# Redesigning a minibinder against indolepyruvate ferredoxin oxidoreductase

The surface this binder covers on bacterial indolepyruvate ferredoxin oxidoreductase is formed mainly by two helical stretches and nearby loops, with hydrophobic side chains lying among charged ones. The binder has 79 residues and meets it largely with β-strands.

Target sequence: MPNDIKLRIFCTGVGGQGTLLATRLLGEAAMAAGFMAQVSETHGMAQRGGVVESTLVLGALSSPIISLGEADILIGFEVLETFRSLNRCHANTLVVTNIGVNVPYTVATGQTTYPPVAEMLNILQDSVGRLIGLNANDLALQAGSALAVNMVLLGALLSTGRLPFEPEILVKVVQTHTPSKHLTTNLQAFNLGREAAMTLTAAPIHK

Starting binder: MKVKGYIVGYRLYLPLKNGRYRYVDLRDLDIVFVDEDNNEIDLDDVVKPVEAEILEDGVYDVTVRLDGKKYKFIAEVDV

Co-folded model of the target and the binder:
């Protein structure tokens, strides 16, 4: 039974990056593959400059809530938000993160600092099981739209082999849920993310 | 030896001598950060660099500057 598999996916970013759509597309793919899937959107947007959080849980889990330390996969749409979500991760978590900078408004208030990206990535690398960082801002622009960061990150996630269903299912869901006028751009962004993450995976990972 | 760490929410990340990071939960330390009106600061959205001096493996003398105040305390992480 597909529902013997349990997977908790936490997604975080800032407003306008398509975080919620990405989570919903993953949920659609999971359901098409025969999984029970629960999507939850959590919005703590006051004080945080439009931070968006959403979750997807697969399998016979009793709640769509992901507690501290319980995320199997973290998808970070903005690298500072990824870094701030470390308390959702554990030593075996897969993190797929955009490393392109989209500075949150809260940085301007002086209560929060935007650390150098390399330092955040070093701490992430030490704290989780696997880290895939790619400049999804740049790849989305190469595909034709800054708004396609979510498609880049979905493609990157797919390339990791971590999803418990055939890759073609997610590809089909992206194709069928994209309006025709955005289809070329969204598929290109998805493929660029997939290719970029495959190149990173092919690097010396057997150290 | 001086090192750089980070407060990320309620976690204090500090580097071991081998360069790998570990953390301690600030709520497990007997310390409270306050604003200029002496109200406890909610750290949920805070990311701040901190200075630390290594005293021995996994033990640090930590300096935090937050909301115009300076705090010094000892922190220990698992090595």
């Amino acid at each position: 039974m597909p529902n013997d598999i349990k997977l908790r996916i936490f997604c975080t970013g800032v407003g306008g990056q398509g975080t919620l759509l990405a989570t919903r597309l993953l949920g659609e793919a999971a359901m098409a593959a025969g999984f029970m899937a629960q999507v939850s959107e959590t919005h703590g947007m006051a004080q945080r400059g439009g931070v968006v959080e959403s979750t997807l849980v697969l399998g016979a889990l009793s709640s769509p809530i992901i507690s501290l330390g319980e995320a199997d996969i973290l998808i970070g749409f903005e690298v500072l938000e990824t870094f701030r979500s470390l308390n959702r991760c554990h030593a075996n978590t897969l993190v797929v993160t955009n490393i392109g900078v989209n500075v949150p408004y809260t940085v301007a208030t002086g209560q929060t600092t935007y650390p150098p990206v390399a330092e955040m990535l070093n701490i992430l690398q030490d704290s989780v099981g696997r880290l895939i960082g790619l400049n999804a801002n740049d790849l989305a622009l190469q595909a034709g739209s800054a708004l396609a960061v979510n498609m880049v990150l979905l493609g990157a996630l797919l390339s990791t082999g971590r999803l418990p269903f055939e890759p073609e299912i997610l590809v089909k869901v992206v194709q069928t849920h994209t309006p025709s006028k955005h289809l070329t751009t969204n598929l290109q962004a998805f493929n660029l993310g997939r290719e970029a993450a495959m190149t990173l995976t092919a690097a010396p990972i057997h150290k | 030896m001086k090192v750089k760490g980070y407060i990320v929410g309620y976690r204090l990340y500090l580097p071991l001598k081998n360069g790998r990071y570990r953390y301690v939960d600030l709520r497990d330390l007997d310390i409270v950060f306050v604003d200029e009106d002496n109200n406890e600061i909610d750290l949920d959205d805070v990311v701040k660099p901190v200075e630390a001096e290594i005293l021995e493996d996994g033990v640090y003398d930590v300096t935090v500057r937050l909301d115009g105040k300076k705090y010094k305390f000892i922190a220990e992480v698992d090595v």

All structures here are models, and computation, not experiment, decides whether a substitution strengthens binding, weakens it or leaves it alone.

At the start, binder residues Y6, V8, Y13, Y21 and V47 cover a patch that includes target L80, F83, L86, P115 and I123. Binder K4 pairs with target E119, and binder D45 with target R48 and R84. Each round modifies the baseline, meaning the best design so far, and is compared with it.

## Round 1: G19Y

Binder G19, in the third strand, only grazes target D126. Tyrosine here is predicted to impair binding, so glycine stays. The ring makes no more of D126 than glycine does, and the contacts leave the loss unexplained.

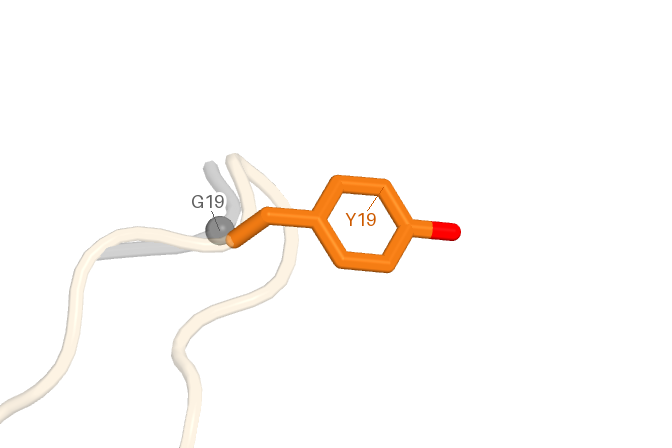
G19Y, with the old residue gray and the new orange; target residues, blue in close-ups, are too distant to be drawn here. Throughout, dashed lines are the polar contacts of just the one model drawn; the description keeps to bonds found in a majority of the models.

## Round 2: K4H/Y6R/G19Y/D45Q

Alongside G19Y, this replaces the salt-bridging K4 and D45 as well as binder Y6, which rests on target F83, P115 and I123 and hydrogen-bonds to E119. Predicted binding is far weaker, and the set is dropped. The variant cannot be placed reliably on the target. Putting a charge on the hydrophobic patch while removing salt bridges is a plausible cause, though the effects cannot be separated.

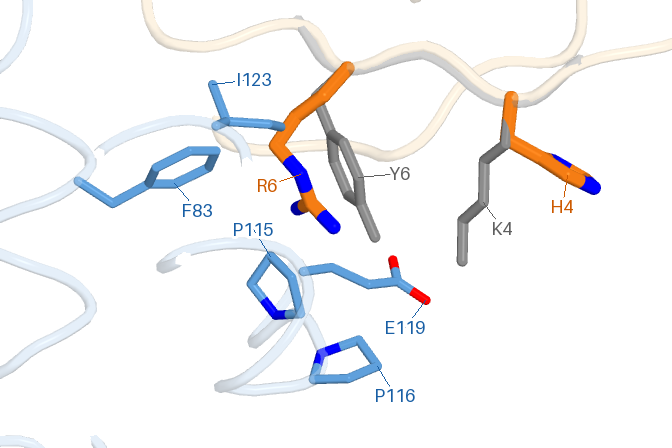
Y6R and K4H, laid onto the baseline pose beside target F83, P115, P116, E119 and I123.

## Round 3: Y13F/N18S/Y21W

Binder Y13 lies against target L86 and I123, while N18 sits in a loop without lasting contact. Binder Y21 touches I123 and hydrogen-bonds through its backbone to target D126. The modelled interaction gets stronger, and all three substitutions enter the baseline.

F13 keeps the same partners, and S18 remains free. W21 retains the backbone bond and spreads across target E119, N122, I123 and D126. Elsewhere, binder R11 gains a bond to the backbone of target C89, D45 trades its salt bridge with target R84 for a backbone hydrogen bond, and V47 loses some of its hold on target T113 and P115. The broader indole is the likeliest contributor, but it is not tested alone.

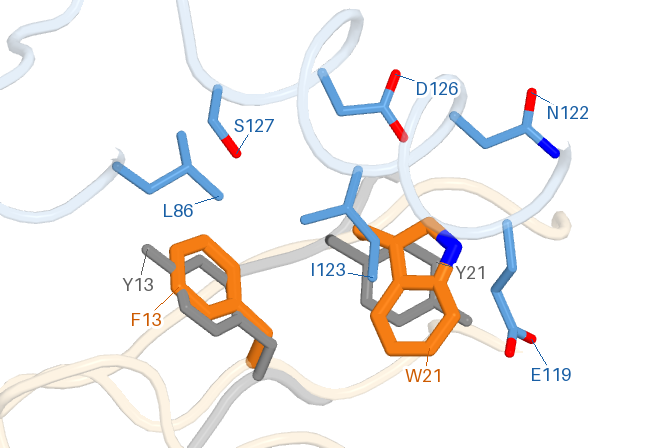
Y21W and Y13F with target L86, E119, N122, I123, D126 and S127.

## Round 4: W21R

Arginine replaces the tryptophan lying along the target helix from E119 to D126. The result is a large predicted loss, and W21 is kept. No dependable binding mode emerges. Although the nearby acids might seem to invite a positive charge, this site probably needs a broad ring over I123.

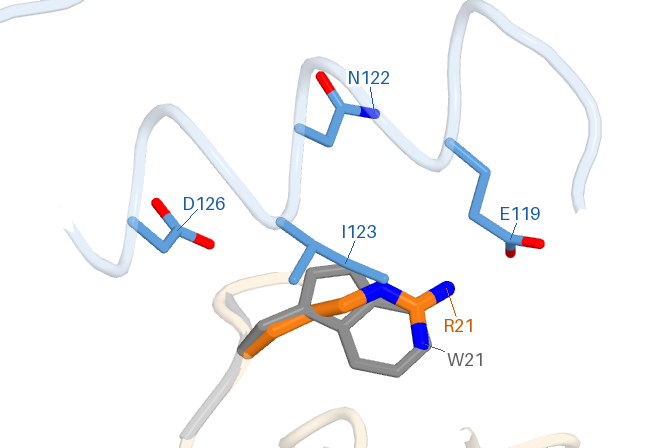
W21R, laid onto the baseline pose with target E119, N122, I123 and D126.

## Round 5: R11E/D44N/D45Y

Binder R11 hydrogen-bonds to the backbone of target L86 and C89, and D44 brushes target L68, N87 and R88. Binder D45 bonds through its backbone to R84 but sits near the like charge of target E53. The variant scores below the baseline and is set aside.

E11 merely rests against target N87, N44 stays marginal, and Y45 reaches target M45, R84 and T112. Binder R20 and V47 gain contacts, while W21 loses E119. Glutamate cannot donate arginine's hydrogen bonds, which may outweigh the additions.

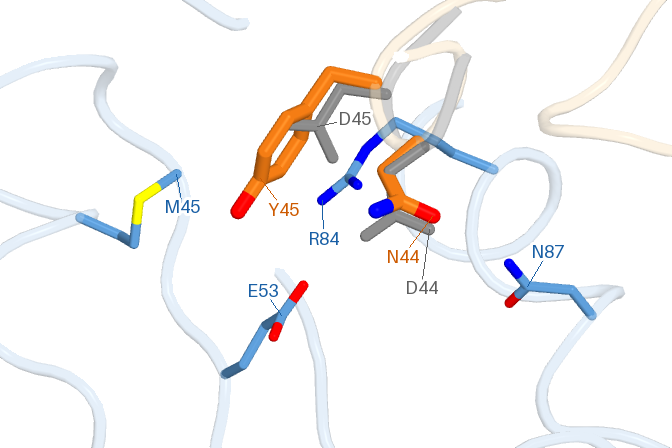
D45Y and D44N near target M45, E53, R84 and N87, with the old binder laid onto the new pose.

## Round 6: I74R

Binder I74, in the sixth strand, has no persistent partner on the target. Arginine is predicted to improve binding and is carried forward. It finds no partner either, so direct contacts do not account for the gain.

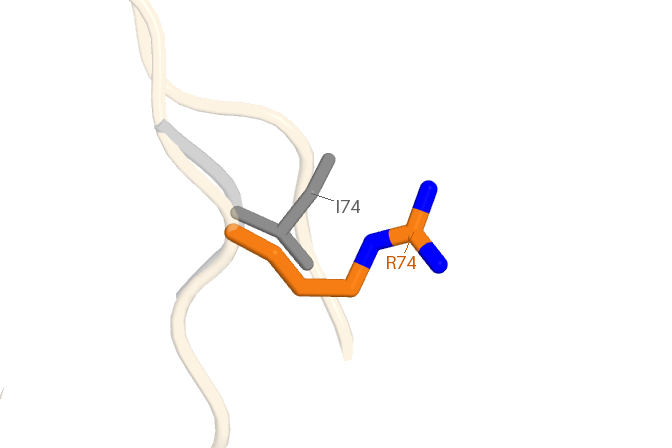
I74R, with no target residue near enough to draw.

## Round 7: R11M/F13P/D45N

In this baseline, binder R11 holds the target backbone at L86 and C89, F13 covers L86 and I123, and D45 engages target R48 and R84. The modelled interaction becomes much weaker, and nothing is retained. There is no trustworthy pose to inspect. Proline may well disrupt the second strand, and methionine cannot supply the bonds that R11 makes.

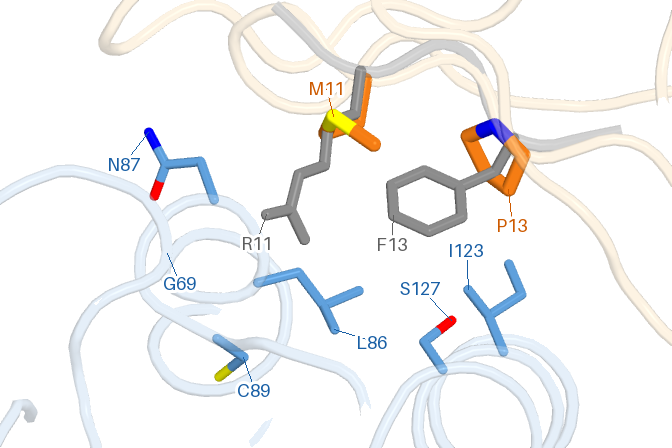
R11M and F13P, laid onto the baseline pose near target L86, N87, C89 and I123.

## Round 8: R11E/R20S/D45K/V47S

Binder R11 and D45, with those same partners, change together with R20, which skims target D126, and V47, which sits on target F83 and R84. This combination scores far below the baseline and is discarded. Its placement is uncertain, but lysine would face the target's arginines, serine would give up hydrophobic contact, and glutamate would forfeit the backbone bonds. Any of these could contribute.

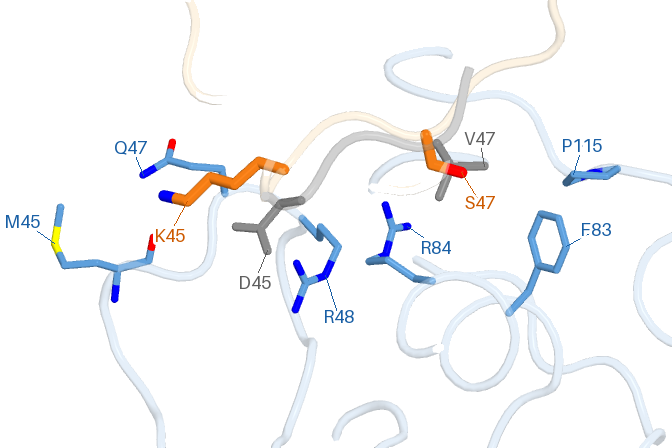
V47S and D45K, laid onto the baseline pose near target R48, F83, R84 and P115.

## Round 9: K69R

Binder K69 is another sixth-strand residue without sustained target contact. Predicted binding is essentially unchanged, and lysine stays. Arginine preserves the charge and likewise engages nothing, which fits the result.

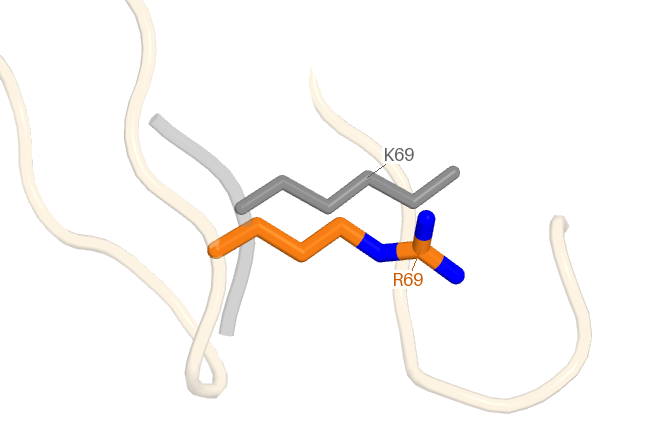
K69R, with no target residue within drawing range.

## Round 10: F13M/R20K/V47S

The old binder residues are F13 on target L86 and I123, R20 at the edge of D126, and V47 on F83 and R84. Replacing them is predicted to impair binding severely, so the baseline stands.

The binder shifts. M13 meets target F83, P116, E119, M120 and I123, K20 forms a salt bridge with D126, and S47 bonds through its backbone to T113. Meanwhile binder K4 and Y6 lose their polar links to E119, and Y6 leaves F83. Perhaps F13 and V47 help seat the strands in a way the new contacts cannot replace.

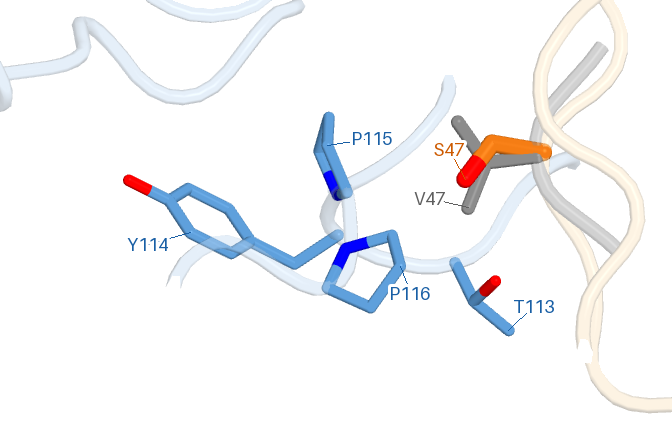
V47S beside target T113, Y114, P115 and P116, with the old binder laid onto the new pose.

## Round 11: Y6G/R20G/D45H

Binder Y6 spans target F83, P115, E119 and I123, R20 lightly touches D126, and D45 pairs with target R48. A steep predicted loss follows, and the set is rejected. The model settles on no convincing arrangement. Removing the tyrosine ring probably uncovers the patch, and glycines may also loosen the strands.

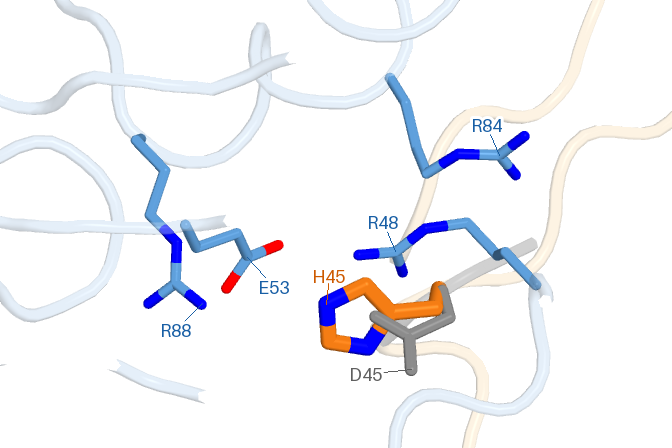
D45H, laid onto the baseline pose among target R48, E53, R84 and R88.

## Round 12: K4H/R20K/D44L/D78P

Binder K4 forms a salt bridge with target E119, R20 and D44 just reach D126 and N87 respectively, and D78 has no stable contact. Predicted binding is stronger, and all four substitutions join the baseline.

H4 lies against E119 and hydrogen-bonds to it, K20 settles onto D126, and the L44 backbone bonds to N87. P78 stays out of contact. A closer fit around the rim may explain the gain, though no single substitution can claim it.

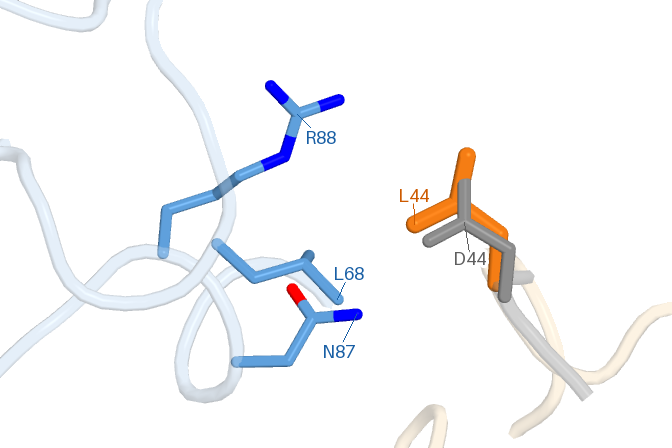
D44L with target L68, N87 and R88.

## Round 13: P49K

Binder P49, in the fourth strand, leans on target T113. The variant scores about level with the baseline, which keeps proline. Lysine scarcely reaches T113, while binder L44 picks up target L68. Either the proline contact matters little or the changes offset each other.

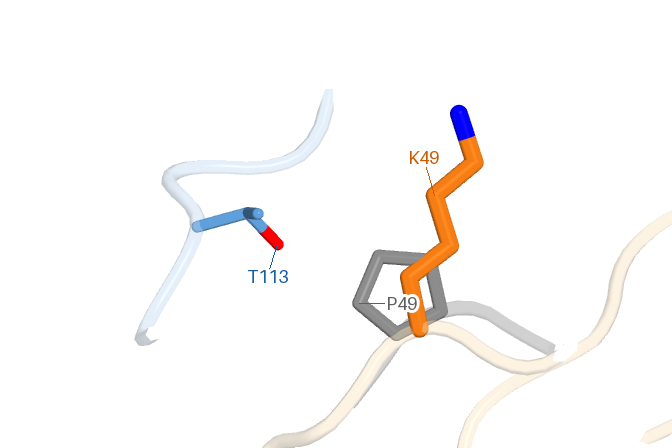
P49K beside target T113.

## Round 14: R11L

Binder R11, bonded to the backbone of target L86 and C89 and resting on N87, now changes alone. The modelled interaction weakens sharply, so arginine remains.

The pose shifts, with L11 on target F83 and R84. Binder H4 loses E119, and Y6 leaves F83 and engages T113 and Y114. Leucine's side chain cannot hydrogen-bond, which suggests that arginine's bonds help hold the binder in register.

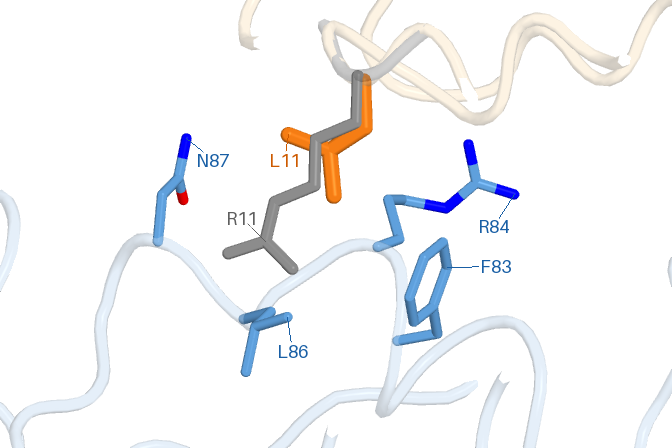
R11L with target F83, R84, L86 and N87, the old binder laid onto the new pose.

## Round 15: Y6F/G9R/F13L/K20R

Binder Y6 covers the hydrophobic patch and hydrogen-bonds to target E119. Binder G9 grazes N87, F13 lies on L86 and I123, and K20 meets D126. Predicted binding falls far below that of the baseline, which is kept.

The binder adopts a different pose. R9 forms salt bridges with target E78 and E81, L13 moves to F83 and R84, and R20 bonds to the C89 backbone. F6 still touches the patch but lacks the E119 hydrogen bond. The new charge pairs may favor a poorer overall fit.

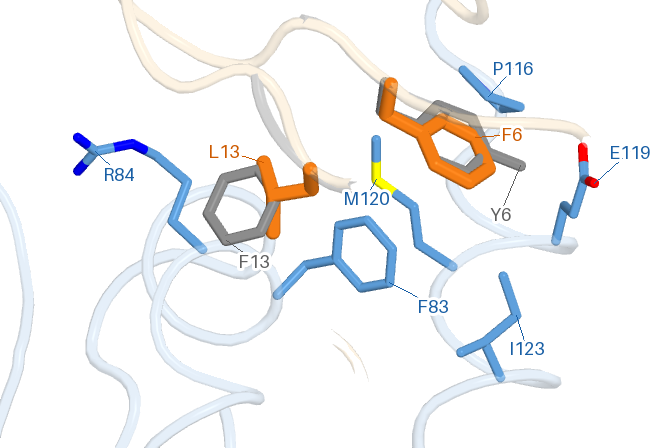
Y6F and F13L near target F83, R84, E119 and I123, with the old binder laid onto the new pose.

## Round 16: F13Y/L44D/K69R

Binder F13, on target L86 and I123, and L44, backbone-bonded to N87, revert to their starting identities, while the noncontacting K69 becomes arginine. Together they bring a predicted loss and are not adopted.

Y13 keeps the same partners, D44 loses touch with the target, R69 stays free, and binder V47 regains target P115. Since K69R was neutral earlier, the likelier causes are a hydroxyl beside hydrophobic residues, the lost N87 bond, or both.

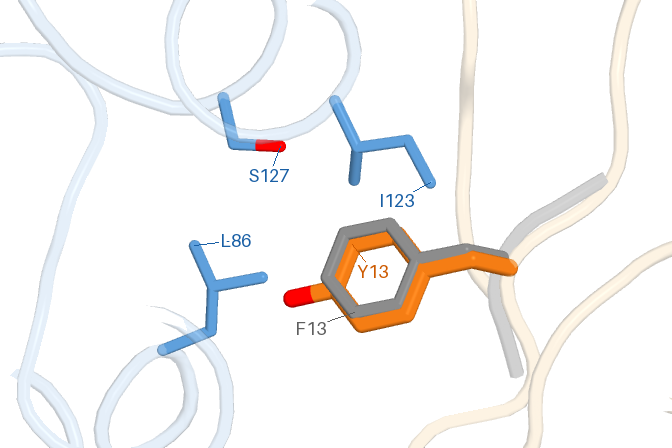
F13Y with target L86, I123 and S127.

## The resulting design

The best design comes from round 12. It carries K4H/Y13F/N18S/R20K/Y21W/D44L/I74R/D78P, its interface is confidently modelled, and its predicted binding is far stronger than at the start.

Final binder: MKVHGYIVGYRLFLPLKSGKWRYVDLRDLDIVFVDEDNNEIDLLDVVKPVEAEILEDGVYDVTVRLDGKKYKFRAEVPV

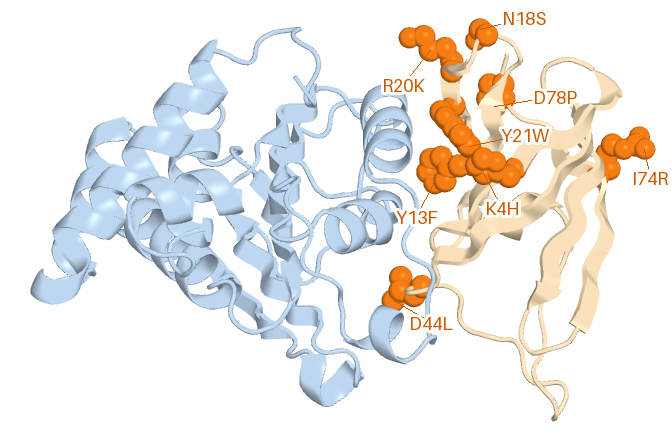
The final complex, with the target pale blue, the binder pale orange and side chains that differ from the start as orange spheres.

## What this target wants

The predictions favor hydrophobic cover over target L80, F83, L86, P115 and I123, supplied here by binder Y6, V8, F13, W21 and V47. Single substitutions give the clearest support for a broad aromatic at binder position 21 and for arginine at 11, where it reaches the backbone of target L86 and C89. Evidence for Y6, F13 and V47 comes from combined changes, and V8 is untested.

At the rim, the favored combination has binder H4 and Y6 hydrogen-bonding to target E119, K20 against D126, and the L44 backbone on N87. Binder R74 also helps predicted binding, for reasons the contacts do not reveal.

The predictions argue against charged or much smaller side chains over the patch, against losing the hydrogen-bond donor at position 11 and, more tentatively, against new glycines or prolines in the contacting strands. Extra salt bridges are no assurance of a predicted gain, especially when the binder changes its seat.